# Design review: a minibinder for a Sphingomonas GAF domain protein

A glycine in one helix of the target, a GAF domain-containing protein from Sphingomonas, leaves room among larger, nonpolar neighbours for a binder side chain to approach the backbone.

Target sequence: MDFERSLAAVSVNSDVADVLRELCDLTGMGFAAVAGMTEDRWMALQVYDRIEFGLNAGDELDIAATICNEIRETGRPIFIDSVRDAPQWRDHPVPATYGFQSYVSVPLFRMDRSVYGTMFAVDPKPHVIDTPEIRKAIGLQAARLMTCLYPDAI

Starting minibinder, 92 residues: SEDQDEIKEELMERFDEERENIDKLDAAAIRVLIKLFIKFLIKEVDEGGDEEDLEELIDFMIDFVGEFFEFDEEDLKEIREFLEEFVEEFAN

Modelled complex:
Amino acid sequence: MDFERSLAAVSVNSDVADVLRELCDLTGMGFAAVAGMTEDRWMALQVYDRIEFGLNAGDELDIAATICNEIRETGRPIFIDSVRDAPQWRDHPVPATYGFQSYVSVPLFRMDRSVYGTMFAVDPKPHVIDTPEIRKAIGLQAARLMTCLYPDAI
Amino acid sequence: SEDQDEIKEELMERFDEERENIDKLDAAAIRVLIKLFIKFLIKEVDEGGDEEDLEELIDFMIDFVGEFFEFDEEDLKEIREFLEEFVEEFAN
């Protein structure tokens, strides 16, 4: 992946911005982003931040210090309503490191079905997001996002 | 490619008309999903994908749908049949 080219294309895409804003609106969560990743690197490509979470487009995180590495390996989304109430997540180091209680992350696939990155949202407060209706809405937002990225990622 | 766009629109309209067995999707949701899946299918055909490649791609799409939507086996079967029909008409 050419992260500089992806950042230049994605960070100015108004359709991506609309998807991220709508993701925050439908979940109630205050931060959403699209990030690109490889086995070794992770970079935020566009963000929507209404809570001063502090991650910006172009910022890189250690992929091992993110939940996104599990998304890349499994190809499956992750939904966390409340870290403290989830046995799998309450002792996981990443939520404590970044200060969130609710989290959703959805893989974004290239046309060859490899993982391009993730669409994700976080909030320091719990939110009810793992319901059939919200899962459907998030899946549709992810499909919209991938549709937007396909012309630019070529 | 105008032929491809015309086929896409016709098949999307047919799917909308035959979706009474997939009542968990509204028309807007159907169009978003189908538009994405058609892009994947067209790319695979353009790159010379064979029948096995297309079948694997359709399996991938069905798995994606299953992660976000509460479809039963009959709904998933209908989505699969639509994607298979699209491939046959597009490849011919």
């Amino acid at each position: 992946m050419d992260f500089e080219r992806s950042l230049a294309a994605v960070s100015v895409n108004s359709d991506v911005a609309d998807v991220l804003r709508e993701l925050c609106d439908l979940t109630g969560m205050g931060f959403a982003a699209v990030a690109g990743m490889t086995e070794d690197r992770w970079m935020a490509l566009q963000v929507y931040d209404r809570i001063e979470f502090g991650l910006n487009a172009g910022d890189e995180l250690d992929i091992a210090a993110t939940i996104c590495n599990e998304i890349r390996e499994t190809g499956r989304p992750i939904f966390i309503d409340s870290v403290r109430d989830a046995p799998q997540w309450r002792d996981h180091p990443v939520p404590a490191t970044y200060g969130f209680q609710s989290y959703v992350s959805v893989p974004l696939f290239r046309m060859d079905r490899s993982v391009y990155g993730t669409m994700f949202a976080v909030d320091p407060k719990p939110h009810v997001i793992d319901t059939p209706e919200i899962r459907k809405a998030i899946g549709l937002q992810a499909a919209r996002l991938m549709t937007c990225l396909y012309p630019d990622a070529i | 490619s105008e032929d491809q766009d015309e086929i896409k629109e016709e098949l999307m309209e047919r799917f909308d008309e035959e979706r009474e067995n997939i009542d968990k999707l509204d028309a807007a949701a159907i169009r978003v999903l189908i538009k994405l899946f058609i892009k994947f299918l067209i790319k695979e055909v353009d790159e010379g994908g064979d029948e096995e490649d297309l079948e694997e791609l359709i399996d991938f799409m069905i798995d994606f749908v299953g992660e976000f939507f509460e479809f039963d086996e009959e709904d998933l079967k209908e989505i699969r049949e639509f994607l298979e029909e699209f491939v046959e008409e597009f490849a011919n």

All structures and binding effects here come from a computer model, not from measurement.

That glycine, Gly139, shares its helix with Leu140, Ala143 and Met146, and target loops flank the site with Arg76 and Arg113. The binder meets this surface mainly with its second and third helices. Each round makes swaps in the working design, the best so far.

Round 1. Phe60Arg and Glu67Ile, both in the third helix, are predicted to be damaging. Arg60 keeps target Phe109 but loses Arg113, perhaps through charge repulsion. Ile67 still touches target Arg76 but cannot form the glutamate's salt bridge. Binder Asp63 takes over that bridge in a shifted pose, yet the starting design stays ahead.

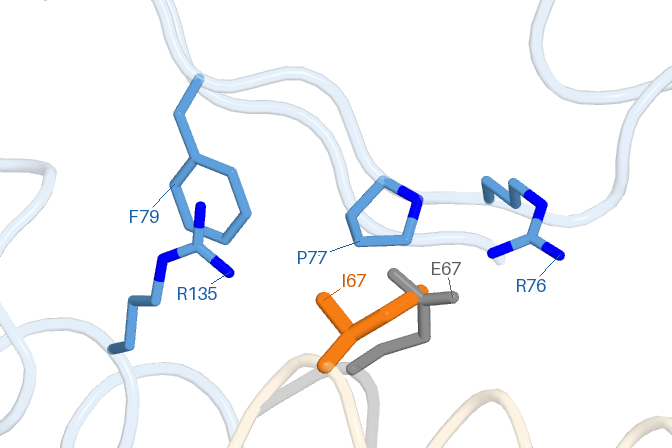
Glu67Ile beside target Arg76, Pro77 and Arg135, with the old side chain gray, the new one orange and target residues blue. Each close-up shows one of several predicted models, with close polar atoms joined by dashes; some don't hold up in repeat predictions, and the text doesn't count them.

Round 2. Lys43Arg, Phe60Ile and Glu67Asp leave computed binding about level. Asp67, though shorter, keeps the glutamate's contacts, including the salt bridge to target Arg76. Ile60 holds target Arg113 but gives up Phe109, while Arg43, in the second helix, trades target Met111 for Pro151. The swaps are not carried forward.

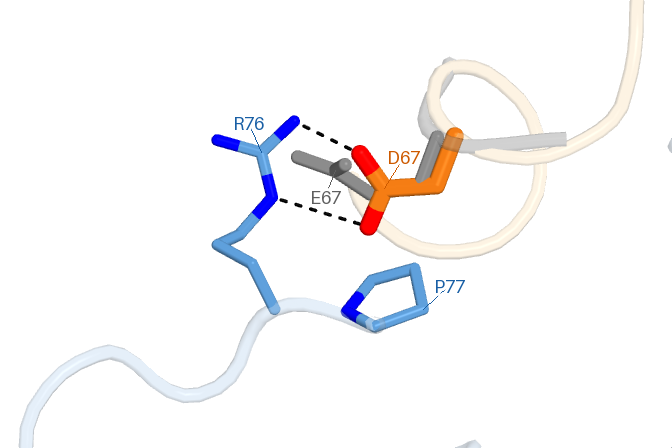
Glu67Asp with target Arg76 and Pro77.

Round 3. Phe60Gln, Phe64Gln and Glu67Val bring a large predicted loss. The pose shifts: Gln60 hydrogen-bonds to the backbone of target Met111, position 64 moves from target Met146 to Phe109, and Val67 loses the bridge to Arg76. Stripping two rings and a charge from one helix probably costs more than the new bond returns.

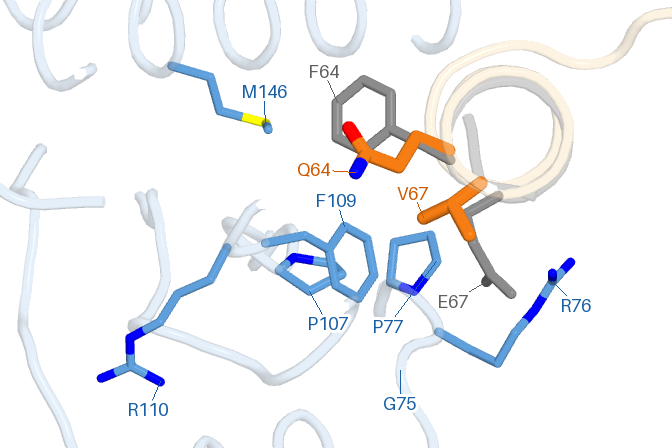
Glu67Val and Phe64Gln near target Arg76, Phe109 and Met146, with the old binder laid onto the new pose.

Round 4. With Leu36Asn and Phe60Met, the design is far less likely to bind, by the model. Leu36 ordinarily rests against target Ala143 and Met146, a nonpolar patch that may suit an amide poorly. The variant cannot be placed reliably, so its contacts offer no check on that idea.

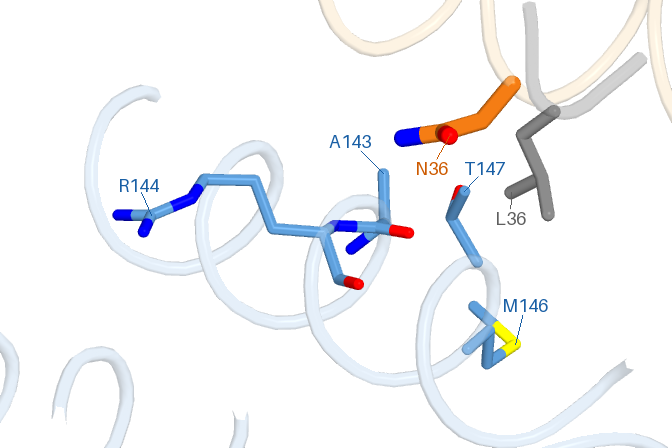
Leu36Asn near target Ala143 and Met146, with the variant laid onto the earlier design's pose.

Round 5. Leu36Arg, Phe68Tyr and Glu70Arg send computed binding sharply down, and no dependable pose emerges. Position 36 again turns polar, while tyrosine adds a hydroxyl to a ring enclosed by target Pro77, Phe79, Val106 and Gly139. Either could be responsible, as could the charge reversal in the binder loop beside target Pro132.

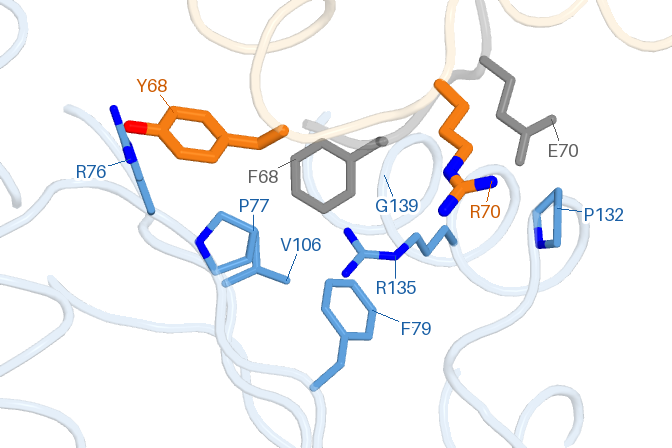
Phe68Tyr and Glu70Arg near target Phe79, Val106 and Pro132, with the variant laid onto the earlier design's pose.

Round 6. Lys24Tyr and Phe60Gln give a predicted loss. Position 24 has no lasting contact with either side chain, which points toward position 60. Gln60 hydrogen-bonds to the backbone of target Arg113 but leaves Phe109. Ile60 also leaves Phe109 in round 2 without a net cost, so polarity may matter more than that one contact.

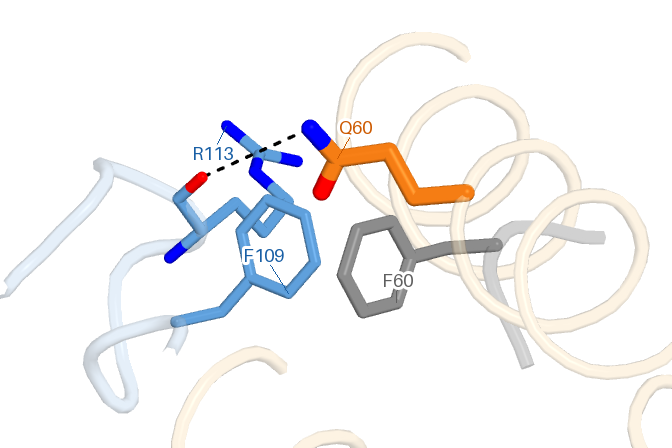
Phe60Gln with target Phe109 and Arg113.

Round 7. After Val32Ala and Glu67Leu, computed binding goes down. Val32 covers target Leu140, Ala143 and Arg144, whereas alanine only grazes Leu140. Leu67 keeps target Pro77 but loses both the Arg76 salt bridge and the backbone hydrogen bond to Arg135. Binder Phe68 also loses its backbone bond to target Lys136, suggesting that this end of the helix loosens.

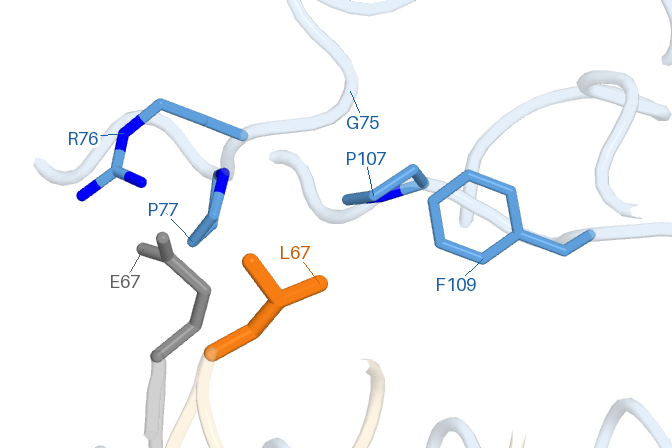
Glu67Leu with target Arg76, Pro77 and Phe109.

Round 8. Lys39Gly, Phe40Leu and Phe68Met are predicted to be tolerated, with no clear change. Gly39 gives up target Thr147 and Tyr150, which Leu40 picks up in a shifted pose. Met68 retains only target Pro77 and Val106. New contacts from binder Leu36 and Lys43 to target Thr147 may compensate. The working design is unchanged.

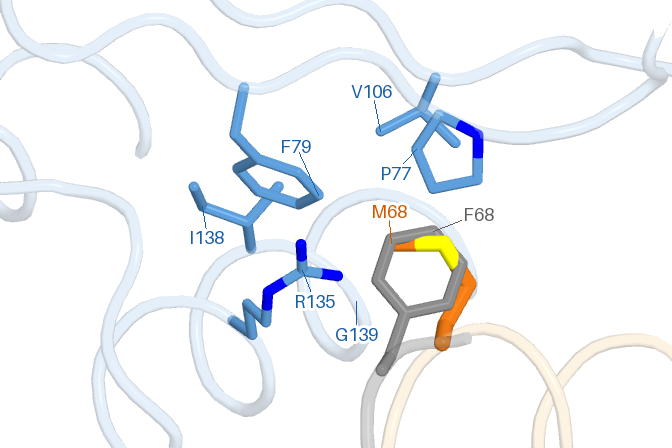
Phe68Met with target Pro77, Phe79, Val106 and Gly139.

Round 9. Lys39Ile, Phe40Val and Leu57Asn make binding less likely, by the model. Ile39 keeps only target Thr147, and the short Val40 touches Tyr150 in place of Arg110 and Met111. Target Arg113 gains a hydrogen bond from Asn57 and a salt bridge from binder Glu56, apparently too little to repay the lost packing.

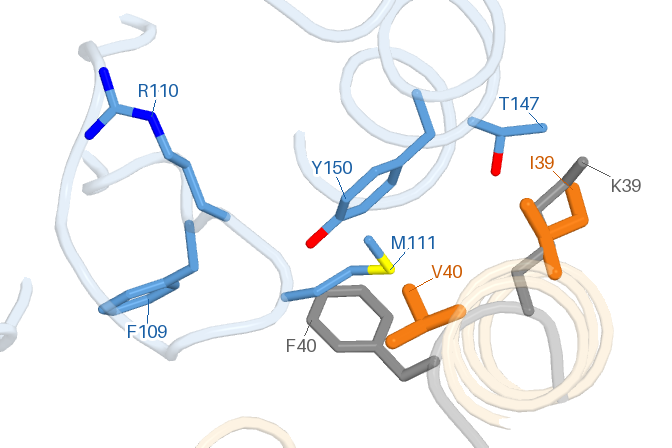
Lys39Ile and Phe40Val with target Arg110, Met111, Thr147 and Tyr150.

Round 10. Ala28Asn and Leu33Phe, in the second helix, yield a predicted gain. Leu33 reaches only target Leu140, but Phe33 spreads across Gly139, Leu140 and Ala143, where the small glycine and alanine plausibly let a flat ring lie close. Position 28 makes no stable contact, so Phe33 is the likelier cause, though it is not tested alone. Both swaps enter the working design.

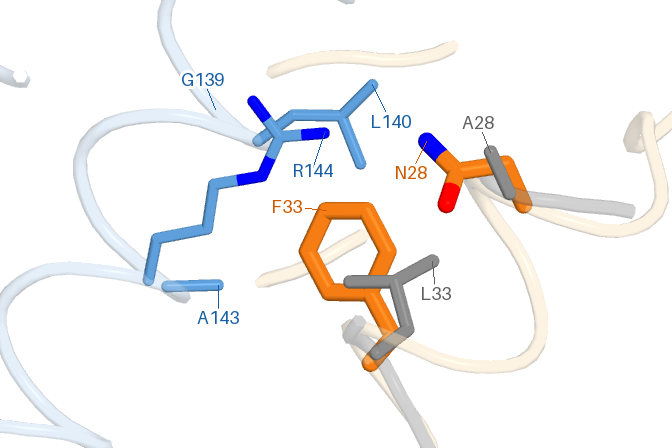
Leu33Phe and Ala28Asn with target Gly139, Leu140 and Ala143.

Round 11. Phe40Lys, Leu57Phe and Glu70Leu are predicted to be severely damaging. Phe40 now lies against target Phe109, Met111 and Arg113; lysine abandons them for Thr147 and Tyr150, possibly repelled by the arginine. Phe57 moves the same way as the pose shifts, and Leu70 leaves target Pro132 to brush Lys136.

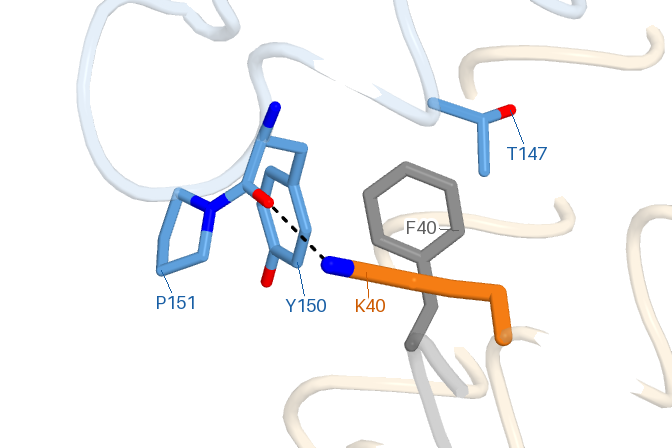
Phe40Lys near target Thr147 and Tyr150, with the old binder laid onto the new pose.

Round 12. Phe40Trp and Phe60Tyr produce a large predicted loss. The two phenylalanines share target Phe109 and Arg113, so enlarging both might crowd that spot. Without a trustworthy pose for the variant, this remains a guess.

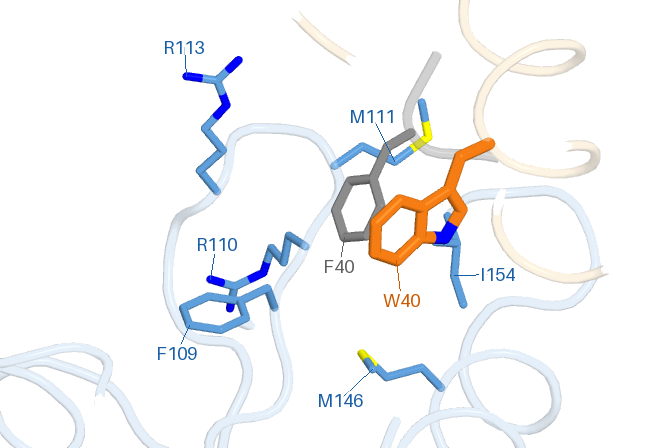
Phe40Trp with target Phe109, Met111 and Arg113.

Round 13. With Val32Ala, Lys43Val and Phe64Leu, computed binding goes up. Val43 keeps target Met111 and adds Tyr150, neighbours that may prefer a nonpolar side chain to a charged one. Leu64 keeps target Phe109 but drops Met146, and Ala32 only skims Leu140 and Ala143. With packing lost as well as gained, the contacts do not fully explain the result. All three swaps join the working design.

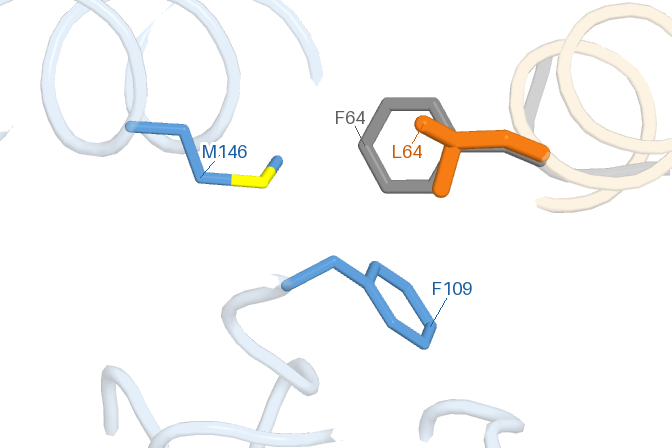
Phe64Leu with target Phe109 and Met146.

Round 14. Phe40Trp, Phe60Tyr and Glu67Leu amount to a predicted loss. Trp40 trades target Arg113 for Arg110 and Tyr150, and Tyr60 leaves Phe109 while hydrogen-bonding to the Arg110 backbone. Leu67 touches target Arg76 without a salt bridge. That may contribute, but the same aromatic pair fares badly in round 12 with Glu67 intact.

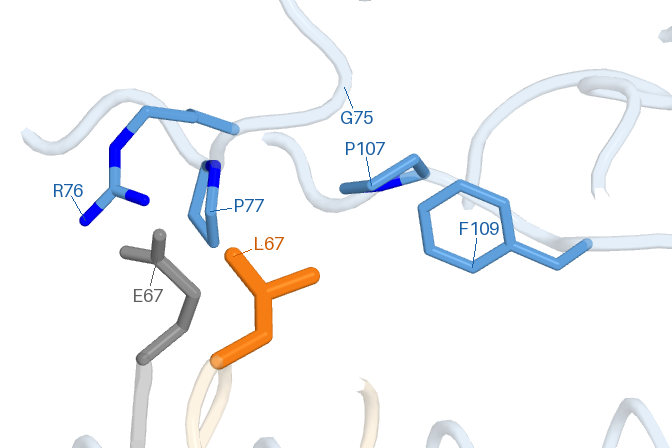
Glu67Leu beside target Arg76, Pro77 and Phe109.

Round 15. Ser1His, Leu11Tyr and Phe40Trp lower computed binding. Of these positions, only 40 engages the target, where tryptophan keeps Met111, loses Arg113 and adds Phe109, Arg110, Met146 and Tyr150. Meanwhile binder Leu36, Lys39 and Val43 lose target Ala143, Thr147 and Tyr150, respectively. The larger ring seems to spread at its neighbours' expense.

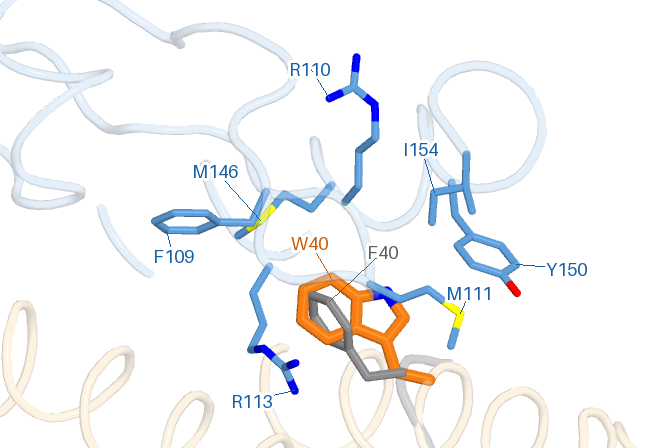
Phe40Trp with target Phe109, Met111, Met146 and Tyr150.

The best design overall comes from round 13 and carries Ala28Asn, Val32Ala, Leu33Phe, Lys43Val and Phe64Leu. It shows a large predicted gain over the start, and its interface is modelled with confidence.

Final sequence: SEDQDEIKEELMERFDEERENIDKLDANAIRAFIKLFIKFLIVEVDEGGDEEDLEELIDFMIDLVGEFFEFDEEDLKEIREFLEEFVEEFAN

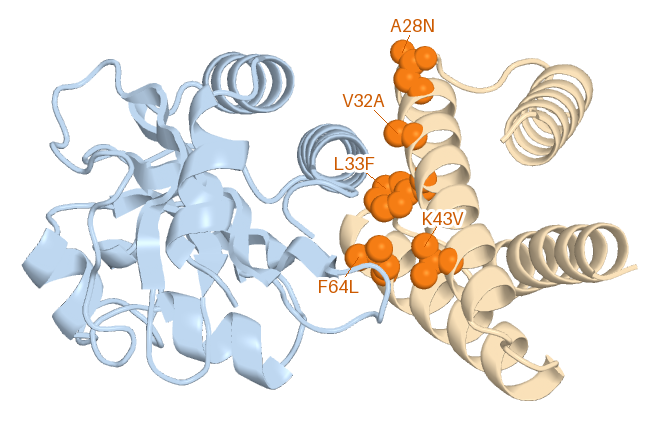
The final complex, with the target pale blue, the binder pale orange and side chains that differ from the start as orange spheres.

The predictions favor a nonpolar centre, with binder Phe33 over target Gly139 and Ala143, Leu36 against Ala143 and Met146, and Phe68 beside Val106 and Ile138. Next to it, binder Phe40, Val43, Phe60 and Leu64 cover target Phe109, Met111, Arg113 and Tyr150. Leu40, Ile60 and Met68 are tolerated in the combinations tried. At the rim, the model prefers an acid at position 67, glutamate or aspartate, to meet target Arg76. The final pose also pairs binder Asp26 with target Lys136 and binder Glu44 with target Arg113.

Predicted losses accompany polar or charged residues at 36 and 60, tryptophan, lysine or valine at 40, and nonpolar residues at 67. These are the choices to avoid, bearing in mind that each is tested only alongside other swaps.